Tuning an antibody against Brucella DivK

The target is DivK, a polar-differentiation response regulator from Brucella suis: MTKSVMIVEDNELNMKLFRDLIEASGYETIRTRSGLEALDLAREHHPDLILMDIQLPEVSGLEVTKWLKDDEELRHIPVIAVTAFAMKGDEERIRQGGCEAYISKPISVPRFIETIKSYLGDA

The starting binder is an antibody Fv, a pair of heavy-chain and light-chain variable domains: VH: EVQLVESGGGLVQPGGSLKLSCAASGFTFSGYYMNWVRQAPGKGLEWVARIYNEEHSYDTYYADSVKDRFTISRDDSKNTAYLQMNNLKTEDTAVYYCARLDPLEGGIFDYWGQGTLVTVSS VL: QTVVTQEPSLTVSPGGTVTLTCGSSTGAVKRGYLANWVQQKPGQAPRGLIGSTSNRNSGTPARFSGSLLGGKAALTLSGVQPEDEAEYYCLLLYKKIWVFGGGTKLTVL

The predicted pose of the binder on its target:
């Protein structure tokens, strides 16, 4: 069956880029601009992977990841952080928050695709 | 050591204008969201405005009580946040605090300045 | 217009336990309201104690804990100390706007 990636990203240009790259790789996408909607959407769609923008405007993606990992039905879904942060300690805080990996912005297309495939395999 | 220092308060007549500054040091200012909160004499706290960082295009939000009269801004090269206050009213009389909000730790207002007094009186 | 409601005052003996609550006119307080608790002592600037319902700031004593309880945000102080006498404000996020409660004056005696 086709594997799916849920994308949590509030920026329209980034969302389009991530969706296009993931769908061109043969995966389906579930998309939201709101971290507050992420748990409900994950329960509804059961994605195989979540791509989480950490710096969401209403709620931190780290907090949303913590909520996902506290949920018995959702904690198994790997979460990959996407971040533009370069503040001291950010990488450590992201790992401690439950993210499996992170991708820095601006993204490298080959690295982005490689990272997604490492979790989902070839389509 | 994290420090936030407000300045620019003073006495102004109704209808007047003031610009407040919040000088930051001891942390990476450009990464944080910045807020203004006010406290009228003998009263509680009231949130006034928020400015996001560059990642979110410096988007701004305001309490209804100040919308269209106040403008929050920042200059990351000077580590300073600002509050431009126009058409001031007597009910704007308050101590104005700046406070930072850590975008990674779930929205904690962790450090506050000591405040600057604005008095709007004829 | 969102109204955030706190007890006006509470009294607790040193060493006792007290729970402050924070309700919203918009309905039950949920995790997405990102409840903050702010302490202010007389003549001093406020300081943040807790954000996102239960996350203690690095300088916040362990006797302070935050939770959701009965559709409200709650701040529980266990083993209250005399220096905890202060005003405590709850702060909630709703539709991108932060709203303070009226504050709870905690008296320790």
């Amino acid at each position: 069956m086709t594997k799916s990636v849920m994308i949590v990203e509030d920026n329209e240009l980034n969302m389009k880029l991530f969706r296009d790259l993931i769908e061109a790789s043969g995966y389906e996408t579930i998309r939201t601009r709101s971290g507050l909607e992420a748990l409900d959407l994950a329960r509804e769609h059961h994605p195989d992977l979540i791509l989480m923008d950490i710096q969401l405007p209403e709620v931190s993606g780290l907090e949303v990841t913590k909520w996902l990992k506290d949920d018995e039905e959702l904690r198994h879904i790997p979460v990959i952080a996407v971040t533009a942060f370069a503040m001291k300690g950010d990488e450590e805080r992201i790992r401690q928050g439950g993210c499996e990996a992170y991708i820095s912005k601006p993204i490298s297309v080959p690295r982005f695709i490689e990272t997604i495939k490492s979790y989902l395999g070839d389509a | 050591e994290v420090q936030l220092v407000e300045s620019g308060g003073g006495l102004v007549q109704p209808g007047g204008s003031l610009k407040l500054s919040c000088a930051a040091s001891g942390f990476t200012f450009s990464g944080y969201y910045m807020n203004w909160v006010r406290q009228a004499p003998g009263k509680g706290l009231e949130w006034v405005a928020r400015i996001y960082n560059e990642e979110h295009s410096y988007d701004t939000y305001y309490a209804d009580s100040v919308k269209d009269r106040f403008t929050i801004s920042r200059d990351d090269s000077k580590n300073t946040a600002y509050l431009q206050m126009n058409n001031l009213k007597t009910e704007d009389t308050a101590v104005y605090y700046c406070a930072r909000l850590d975008p990674l730790e779930g929205g904690i207002f962790d450090y506050w300045g000591q405040g600057t007094l604005v008095t709007v009186s004829s | 217009q969102t109204v955030v409601t706190q007890e006006p005052s509470l009294t607790v003996s040193p060493g006792g336990t007290v729970t402050l609550t924070c309700g919203s006119s918009t309905g039950a307080v949920k995790r997405g309201y990102l409840a903050n608790w702010v302490q202010q002592k007389p003549g001093q600037a406020p300081r943040g104690l807790i954000g996102s319902t239960s996350n203690r700031n690095s300088g916040t004593p362990a006797r302070f804990s935050g939770s959701l309880l009965g559709g409200k945000a709650a701040l529980t102080l266990s083993g209250v100390q005399p220096e905890d006498e202060a005003e405590y404000y709850c702060l909630l996020l709703y539709k991108k706007i932060w709203v303070f409660g009226g504050g709870t004056k905690l008296t320790v005696l």

The site centres on a DivK loop running from Ile54 to Ser60, with Glu63 and Trp67 on the helix that follows. Both the structures and the binding effects here are computed, not measured, and could be mistaken. Residues are numbered sequentially along each chain, not by an antibody scheme. Each trial is compared with the parent sequence, the best design so far.

What does aspartate in place of heavy-chain Gly31 do to binding? This CDR-H1 glycine only grazes DivK's Gln55 and Met87. Predicted binding is about unchanged, and the parent sequence stays. The antibody shifts, but the aspartate finds no lasting partner, which may be why it adds nothing.

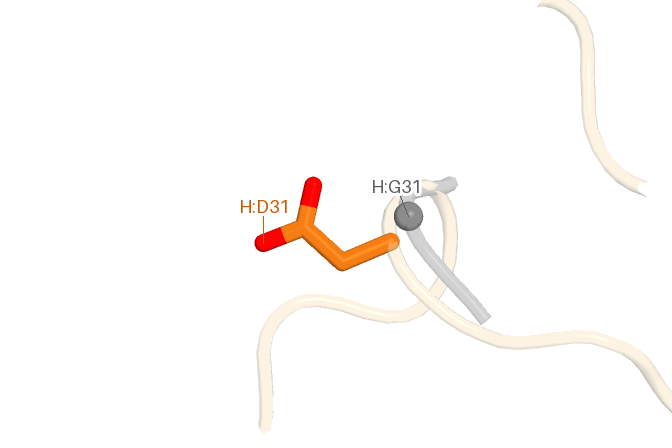
Aspartate in place of heavy-chain Gly31, with old side chains gray, new ones orange and target residues blue, though none is near enough to draw here. Only one of the repeated predictions is pictured each time, with dashes for its possible hydrogen bonds; the description keeps to bonds found in a majority of the models.

Is binding tighter, looser or the same with glutamate in place of heavy-chain Tyr33? This CDR-H1 tyrosine lightly brushes DivK's Gln55, Leu56 and Pro57. Looser, by prediction, so the mutation is dropped. The antibody shifts, and the glutamate only skims Pro57. An acid is probably a poor substitute for a ring beside these uncharged residues.

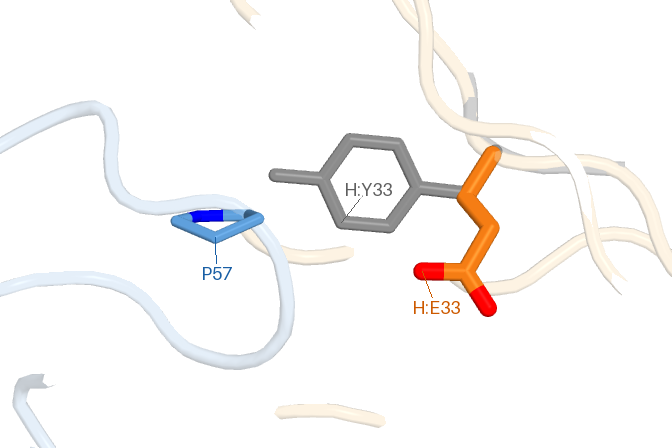
Glutamate in place of heavy-chain Tyr33, with DivK's Pro57.

Which way does binding move with tyrosine in place of heavy-chain Leu101? This CDR-H3 leucine has no consistent contact with DivK. Predicted binding moves upward, and the mutation joins the parent sequence. The tyrosine hydrogen-bonds to the backbone of DivK's Glu58, and the antibody resettles with heavy-chain Tyr33 against the target's Pro57. A longer side chain with a hydroxyl tip likely reaches a partner that leucine cannot.

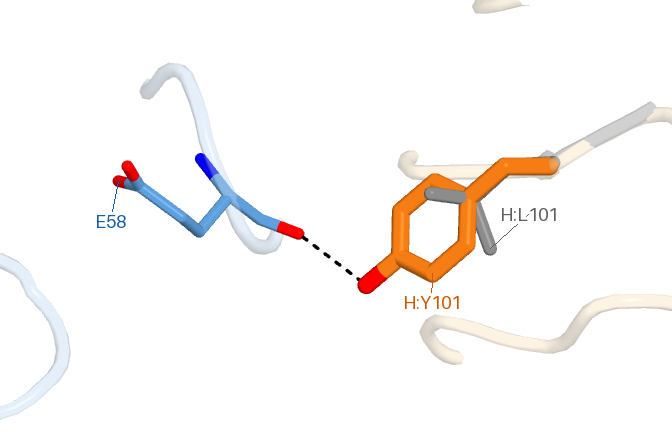
Tyrosine in place of heavy-chain Leu101, with DivK's Glu58.

How does leucine in place of heavy-chain Tyr52 affect binding? This CDR-H2 tyrosine rests on DivK's Pro57 and hydrogen-bonds to Glu58. The mutation slightly enhances predicted binding and is kept. The leucine makes no stable contact at this stage, and light-chain Lys96 loses a salt bridge to DivK's Glu58, so the contacts do not explain the gain.

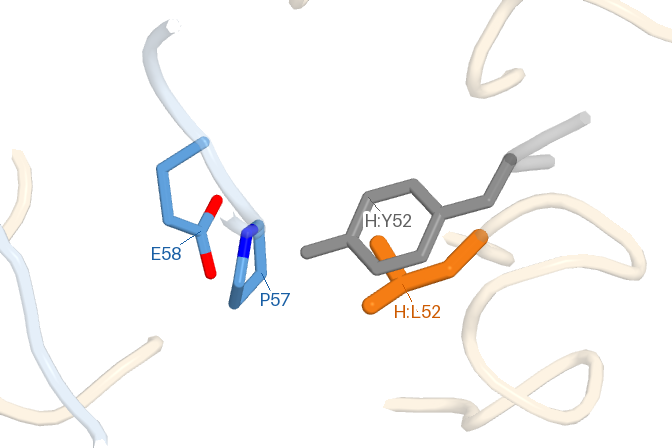
Leucine in place of heavy-chain Tyr52, with DivK's Pro57 and Glu58.

What is the verdict on threonine in place of heavy-chain Pro103 together with tyrosine in place of heavy-chain Glu105? In CDR-H3, the proline shares a backbone hydrogen bond with DivK's Ser60, while the glutamate just reaches its Arg93. Binding is predicted to be tighter, and both mutations are carried forward. The threonine keeps that bond, adds another from its backbone to Ser60, and hydrogen-bonds to DivK's Gln55. The antibody shifts, bringing heavy-chain Gly31 and Tyr33 onto Gln55 too. The new tyrosine has no steady partner, though this trial alone cannot divide the credit.

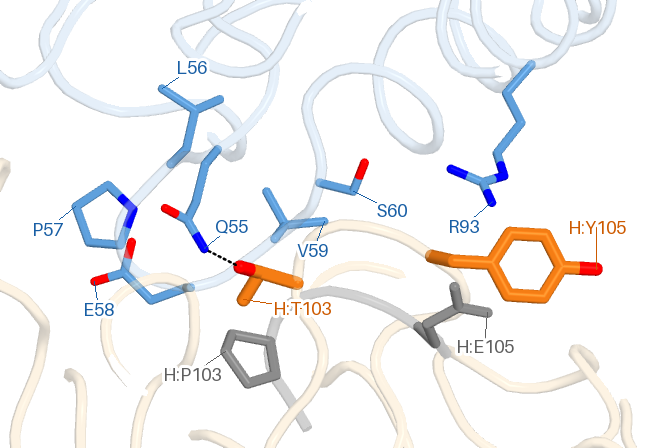
Threonine and tyrosine in place of heavy-chain Pro103 and Glu105, with DivK's Gln55 through Ser60 and Arg93.

Where does binding go with proline back in place of heavy-chain Thr103? The threonine bonds to DivK's Gln55 and Ser60. Downward, in the prediction, so threonine stays. Proline retains just one backbone bond to Ser60, and heavy-chain Gly31 and Tyr33 let go of Gln55. This isolates position 103, where proline probably suffers from having neither a polar side chain nor a backbone NH to donate hydrogen bonds.

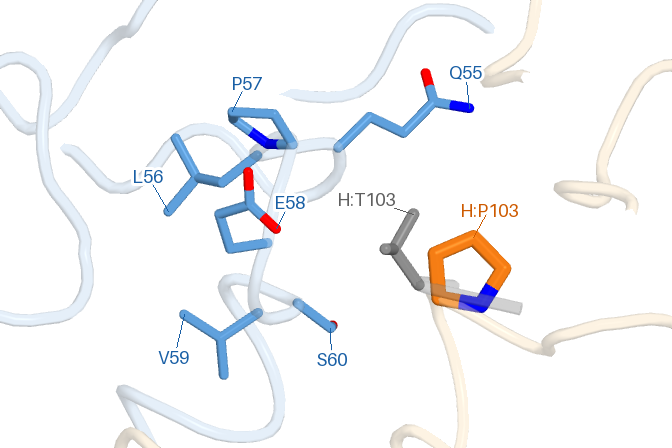
Proline in place of heavy-chain Thr103, with DivK's Gln55 through Ser60.

What happens with threonine in place of heavy-chain Glu55 and tyrosine in place of light-chain Arg31? The CDR-H2 glutamate forms a salt bridge with DivK's Lys105 and a backbone bond to Asn11, close to the acidic Glu9 and Asp53. The CDR-L1 arginine lies on DivK's Trp67, near the like-charged Arg43. The pair impairs predicted binding and is dropped. The tyrosine touches DivK's Leu39 and Trp67 and bonds to Asp70, while the threonine holds nothing. Relieving charge repulsion apparently does not cover the losses, and either mutation could be responsible.

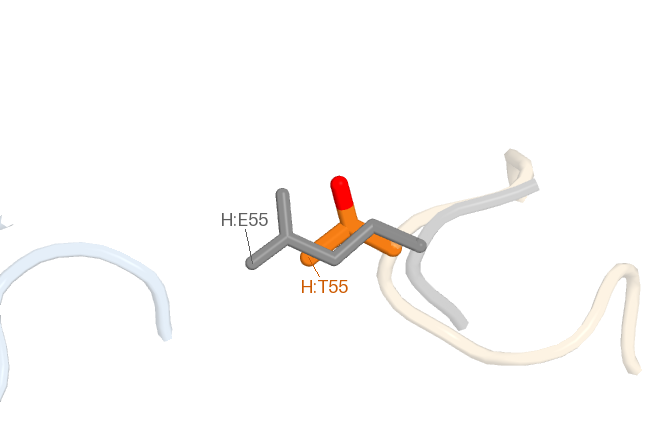
Threonine in place of heavy-chain Glu55, with no target residue near enough to draw.

Is binding tighter, looser or the same with arginine in place of light-chain Lys30 and serine in place of light-chain Gly32? In CDR-L1, the lysine has no regular partner and the glycine grazes DivK's Leu36 and Trp67. Looser, as modelled, and neither is kept. The arginine gains a salt bridge to DivK's Asp40 and the serine sits against Leu36, so the new contacts leave the decline unexplained.

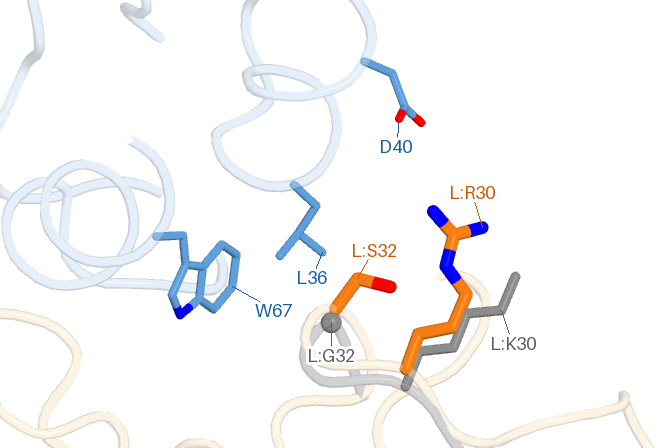
Arginine and serine in place of light-chain Lys30 and Gly32, with DivK's Leu36, Asp40 and Trp67.

Which way does binding move with asparagine in place of heavy-chain Tyr33 and threonine in place of heavy-chain Arg50? The tyrosine now covers DivK's Gln55 through Pro57 and bonds to the Leu56 backbone; the CDR-H2 arginine bonds to the Pro57 backbone. Slightly downward, by prediction, so the parent sequence stands. The antibody shifts, with asparagine bonding to the Pro57 backbone and threonine left idle. Lost ring packing is a plausible cost, though the two effects cannot be separated.

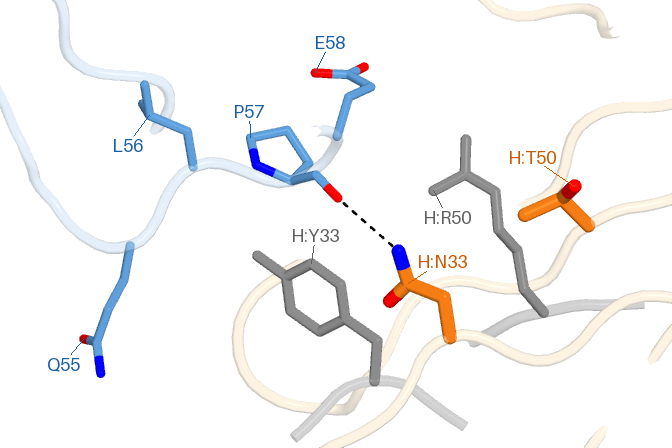
Asparagine and threonine in place of heavy-chain Tyr33 and Arg50, with DivK's Gln55 through Glu58.

What does arginine in place of light-chain Ser52 do? This CDR-L2 serine sits against DivK's Glu63. The mutation greatly impairs predicted binding and is rejected. Arginine forms a salt bridge with Glu63, but heavy-chain Gly31 and Tyr33 lose their hold on the target's Gln55. Accommodating so long a side chain may disturb the fit across the interface.

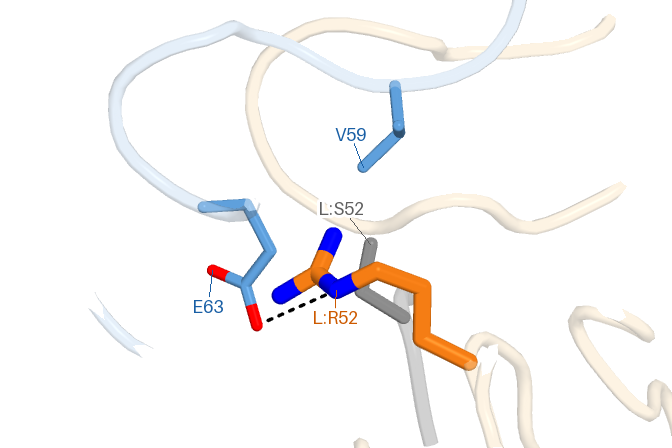
Arginine in place of light-chain Ser52, with DivK's Val59 and Glu63.

What is the verdict on asparagine in place of heavy-chain Leu104 plus valine in place of light-chain Arg31? The CDR-H3 leucine nestles against DivK's Gln55 and Phe85, and the arginine against its Trp67. Predicted binding is looser, and both are dropped. Valine still touches Trp67, while asparagine makes only a backbone bond to DivK's Ser60. Losing nonpolar contact with Phe85 may matter, but so may losing the arginine.

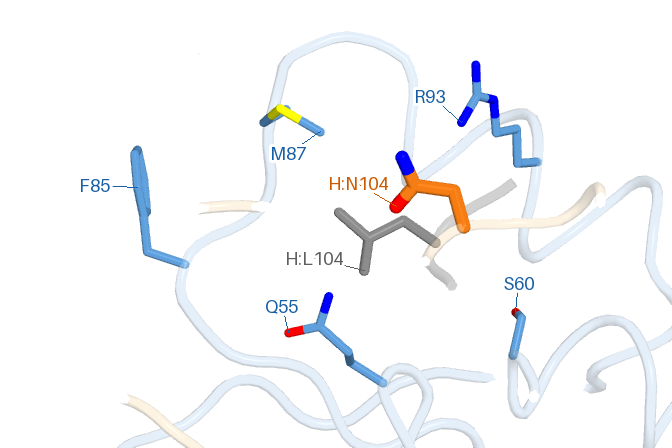
Asparagine in place of heavy-chain Leu104, with DivK's Gln55, Ser60, Phe85, Met87 and Arg93.

Where does binding go with serine in place of light-chain Gly32 alone? The glycine skims DivK's Leu36 and Trp67. Essentially nowhere: the prediction stays flat, and glycine remains. Serine brushes the same two residues. This suggests that the earlier pair's decline involves light-chain Arg30, by itself or in combination with the serine.

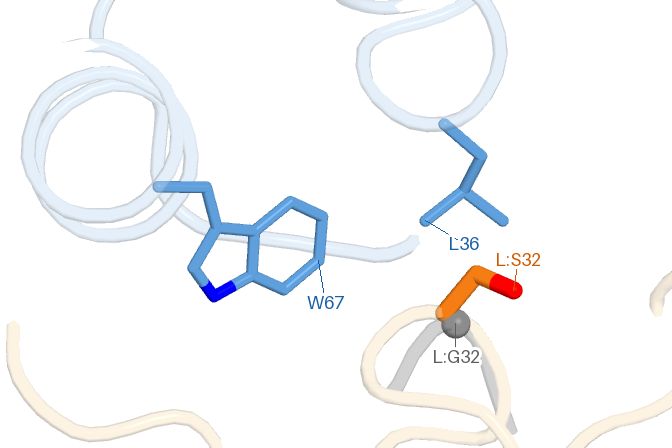
Serine in place of light-chain Gly32, with DivK's Leu36 and Trp67.

How does arginine in place of heavy-chain Tyr33 affect binding? The ring spans DivK's Gln55, Leu56 and Pro57. The mutation impairs computed binding, so tyrosine stays. Arginine bonds to the backbones of Leu56 and Pro57 but lies against only Pro57, and heavy-chain Gly31 and Asn53 lose their bonds to DivK's Gln55. Hydrogen bonds here seem unable to replace the ring's broad coverage.

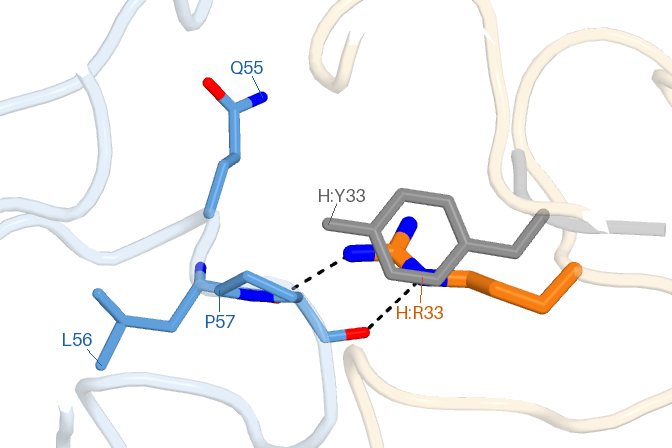
Arginine in place of heavy-chain Tyr33, with DivK's Gln55, Leu56 and Pro57.

Is binding tighter, looser or the same with leucine in place of heavy-chain Tyr101 and proline in place of heavy-chain Thr103? The tyrosine bonds to DivK's Glu58 backbone, and the threonine to its Gln55 and Ser60. Far looser, by prediction, and the parent sequence stands. Those bonds all vanish, leaving leucine unengaged and proline resting on Gln55. The drop exceeds that for proline alone, suggesting that both positions contribute.

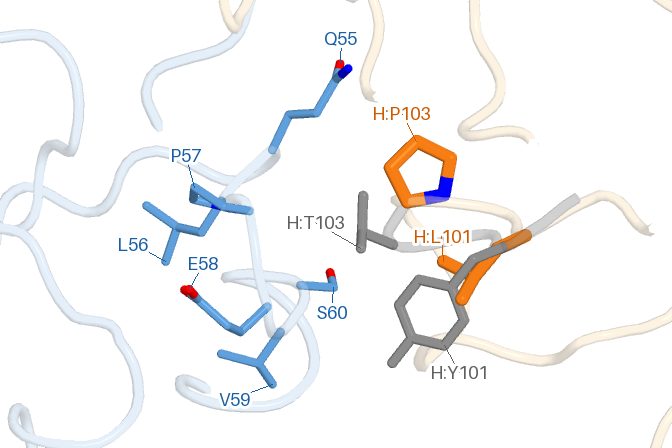
Leucine and proline in place of heavy-chain Tyr101 and Thr103, with DivK's Gln55 through Ser60.

Which way does binding move with tyrosine in place of light-chain Leu93? This CDR-L3 leucine leans on DivK's Glu58. Predicted binding stays about level, and leucine is retained. Tyrosine leans on the same residue without adding a hydrogen bond, so it probably just does the same job.

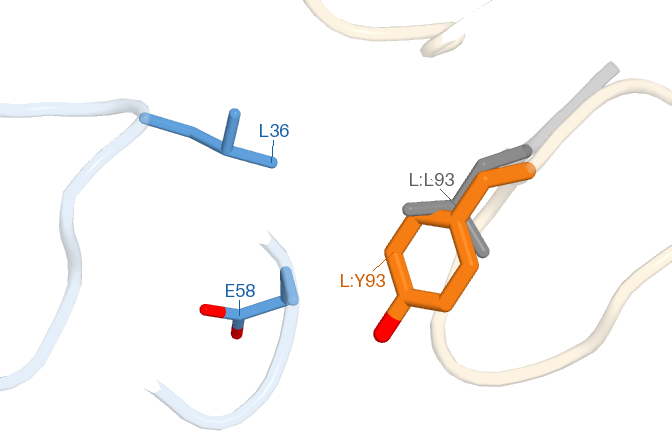
Tyrosine in place of light-chain Leu93, with DivK's Leu36 and Glu58.

What does tyrosine in place of light-chain Arg31 do by itself? The arginine lies on DivK's Trp67, near Arg43. The mutation impairs modelled binding and is dropped. Tyrosine keeps the Trp67 contact and removes the like-charge pairing, so the contacts offer no clear cause. One possibility is that the tryptophan's electron-rich ring prefers a positive neighbour.

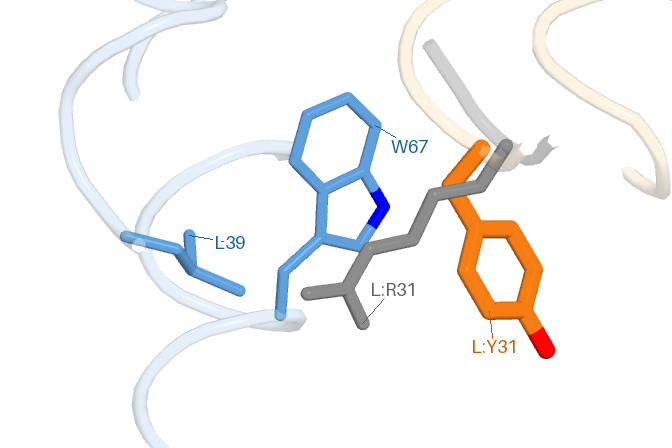
Tyrosine in place of light-chain Arg31, with DivK's Leu39 and Trp67.

What is the verdict on glutamine in place of heavy-chain Thr103? The threonine bonds to DivK's Gln55 and Ser60. Predicted binding is about the same, so threonine stays. Glutamine bonds instead to the backbones of DivK's Leu56 and Val59. The position seems to accept different polar residues that can hydrogen-bond to this loop.

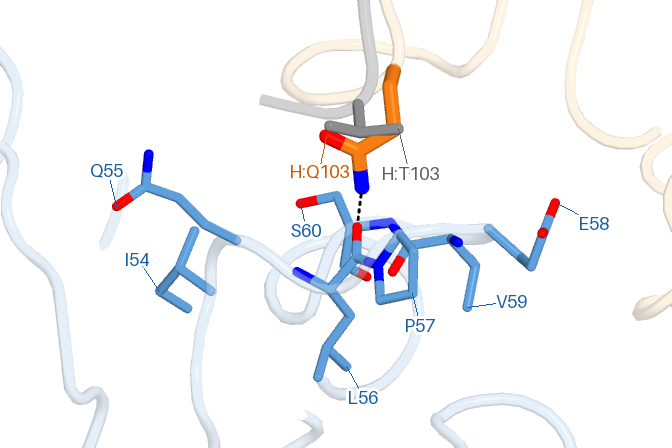
Glutamine in place of heavy-chain Thr103, with DivK's Ile54 through Ser60.

Where does binding go with glutamine in place of heavy-chain Tyr33? The tyrosine covers DivK's Gln55 through Pro57 and bonds to the Leu56 backbone. Downward, as computed, and tyrosine is retained. Glutamine offers only a bond to the Pro57 backbone, while heavy-chain Gly31, Leu52 and Asn53 lose contacts with the loop. The ring likely helps seat its neighbours as well as itself.

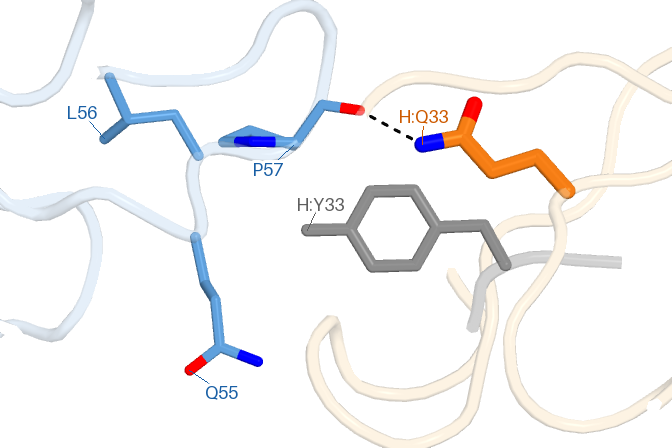
Glutamine in place of heavy-chain Tyr33, with DivK's Gln55, Leu56 and Pro57.

The best design carries heavy-chain Leu52, Tyr101, Thr103 and Tyr105, with the light chain unchanged. It is predicted to bind far better than the start, with moderate confidence in the modelled interface. Its sequence is: VH: EVQLVESGGGLVQPGGSLKLSCAASGFTFSGYYMNWVRQAPGKGLEWVARILNEEHSYDTYYADSVKDRFTISRDDSKNTAYLQMNNLKTEDTAVYYCARYDTLYGGIFDYWGQGTLVTVSS VL: QTVVTQEPSLTVSPGGTVTLTCGSSTGAVKRGYLANWVQQKPGQAPRGLIGSTSNRNSGTPARFSGSLLGGKAALTLSGVQPEDEAEYYCLLLYKKIWVFGGGTKLTVL

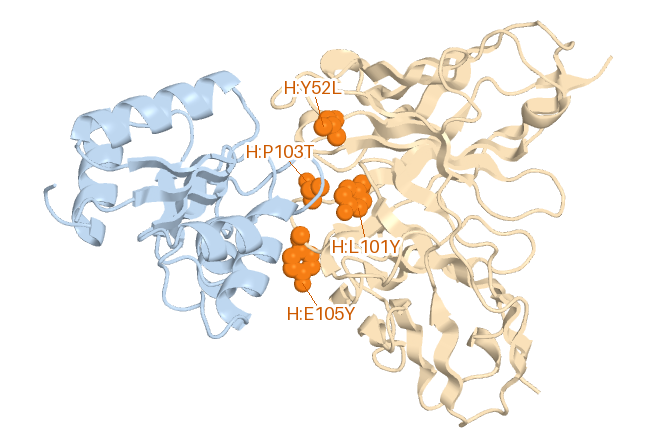
The final complex, with DivK pale blue, the antibody pale orange and side chains that differ from the start as orange spheres.

The predictions favor a binder whose heavy chain grips DivK's Gln55 through Ser60, often by the backbone. On the heavy chain, that means tyrosine at 33 to lie across the loop, tyrosine at 101 to reach the target's Glu58 backbone, and a polar residue such as threonine or glutamine at 103. Leucine is slightly preferred to tyrosine at heavy-chain 52. Heavy-chain Glu55 and Leu104 meet DivK's Lys105 and Phe85 respectively and look worth keeping, though neither is tested alone; the value of heavy-chain Tyr105 is unresolved.

On the light chain, the predictions favor arginine at 31 against DivK's Trp67 and a small serine at 52 beside its Glu63. They disfavor proline at heavy-chain 103, trading the heavy-chain Tyr33 ring for a flexible polar or charged side chain, and especially arginine at light-chain 52, where a new salt bridge comes with a poorer modelled fit on the central loop.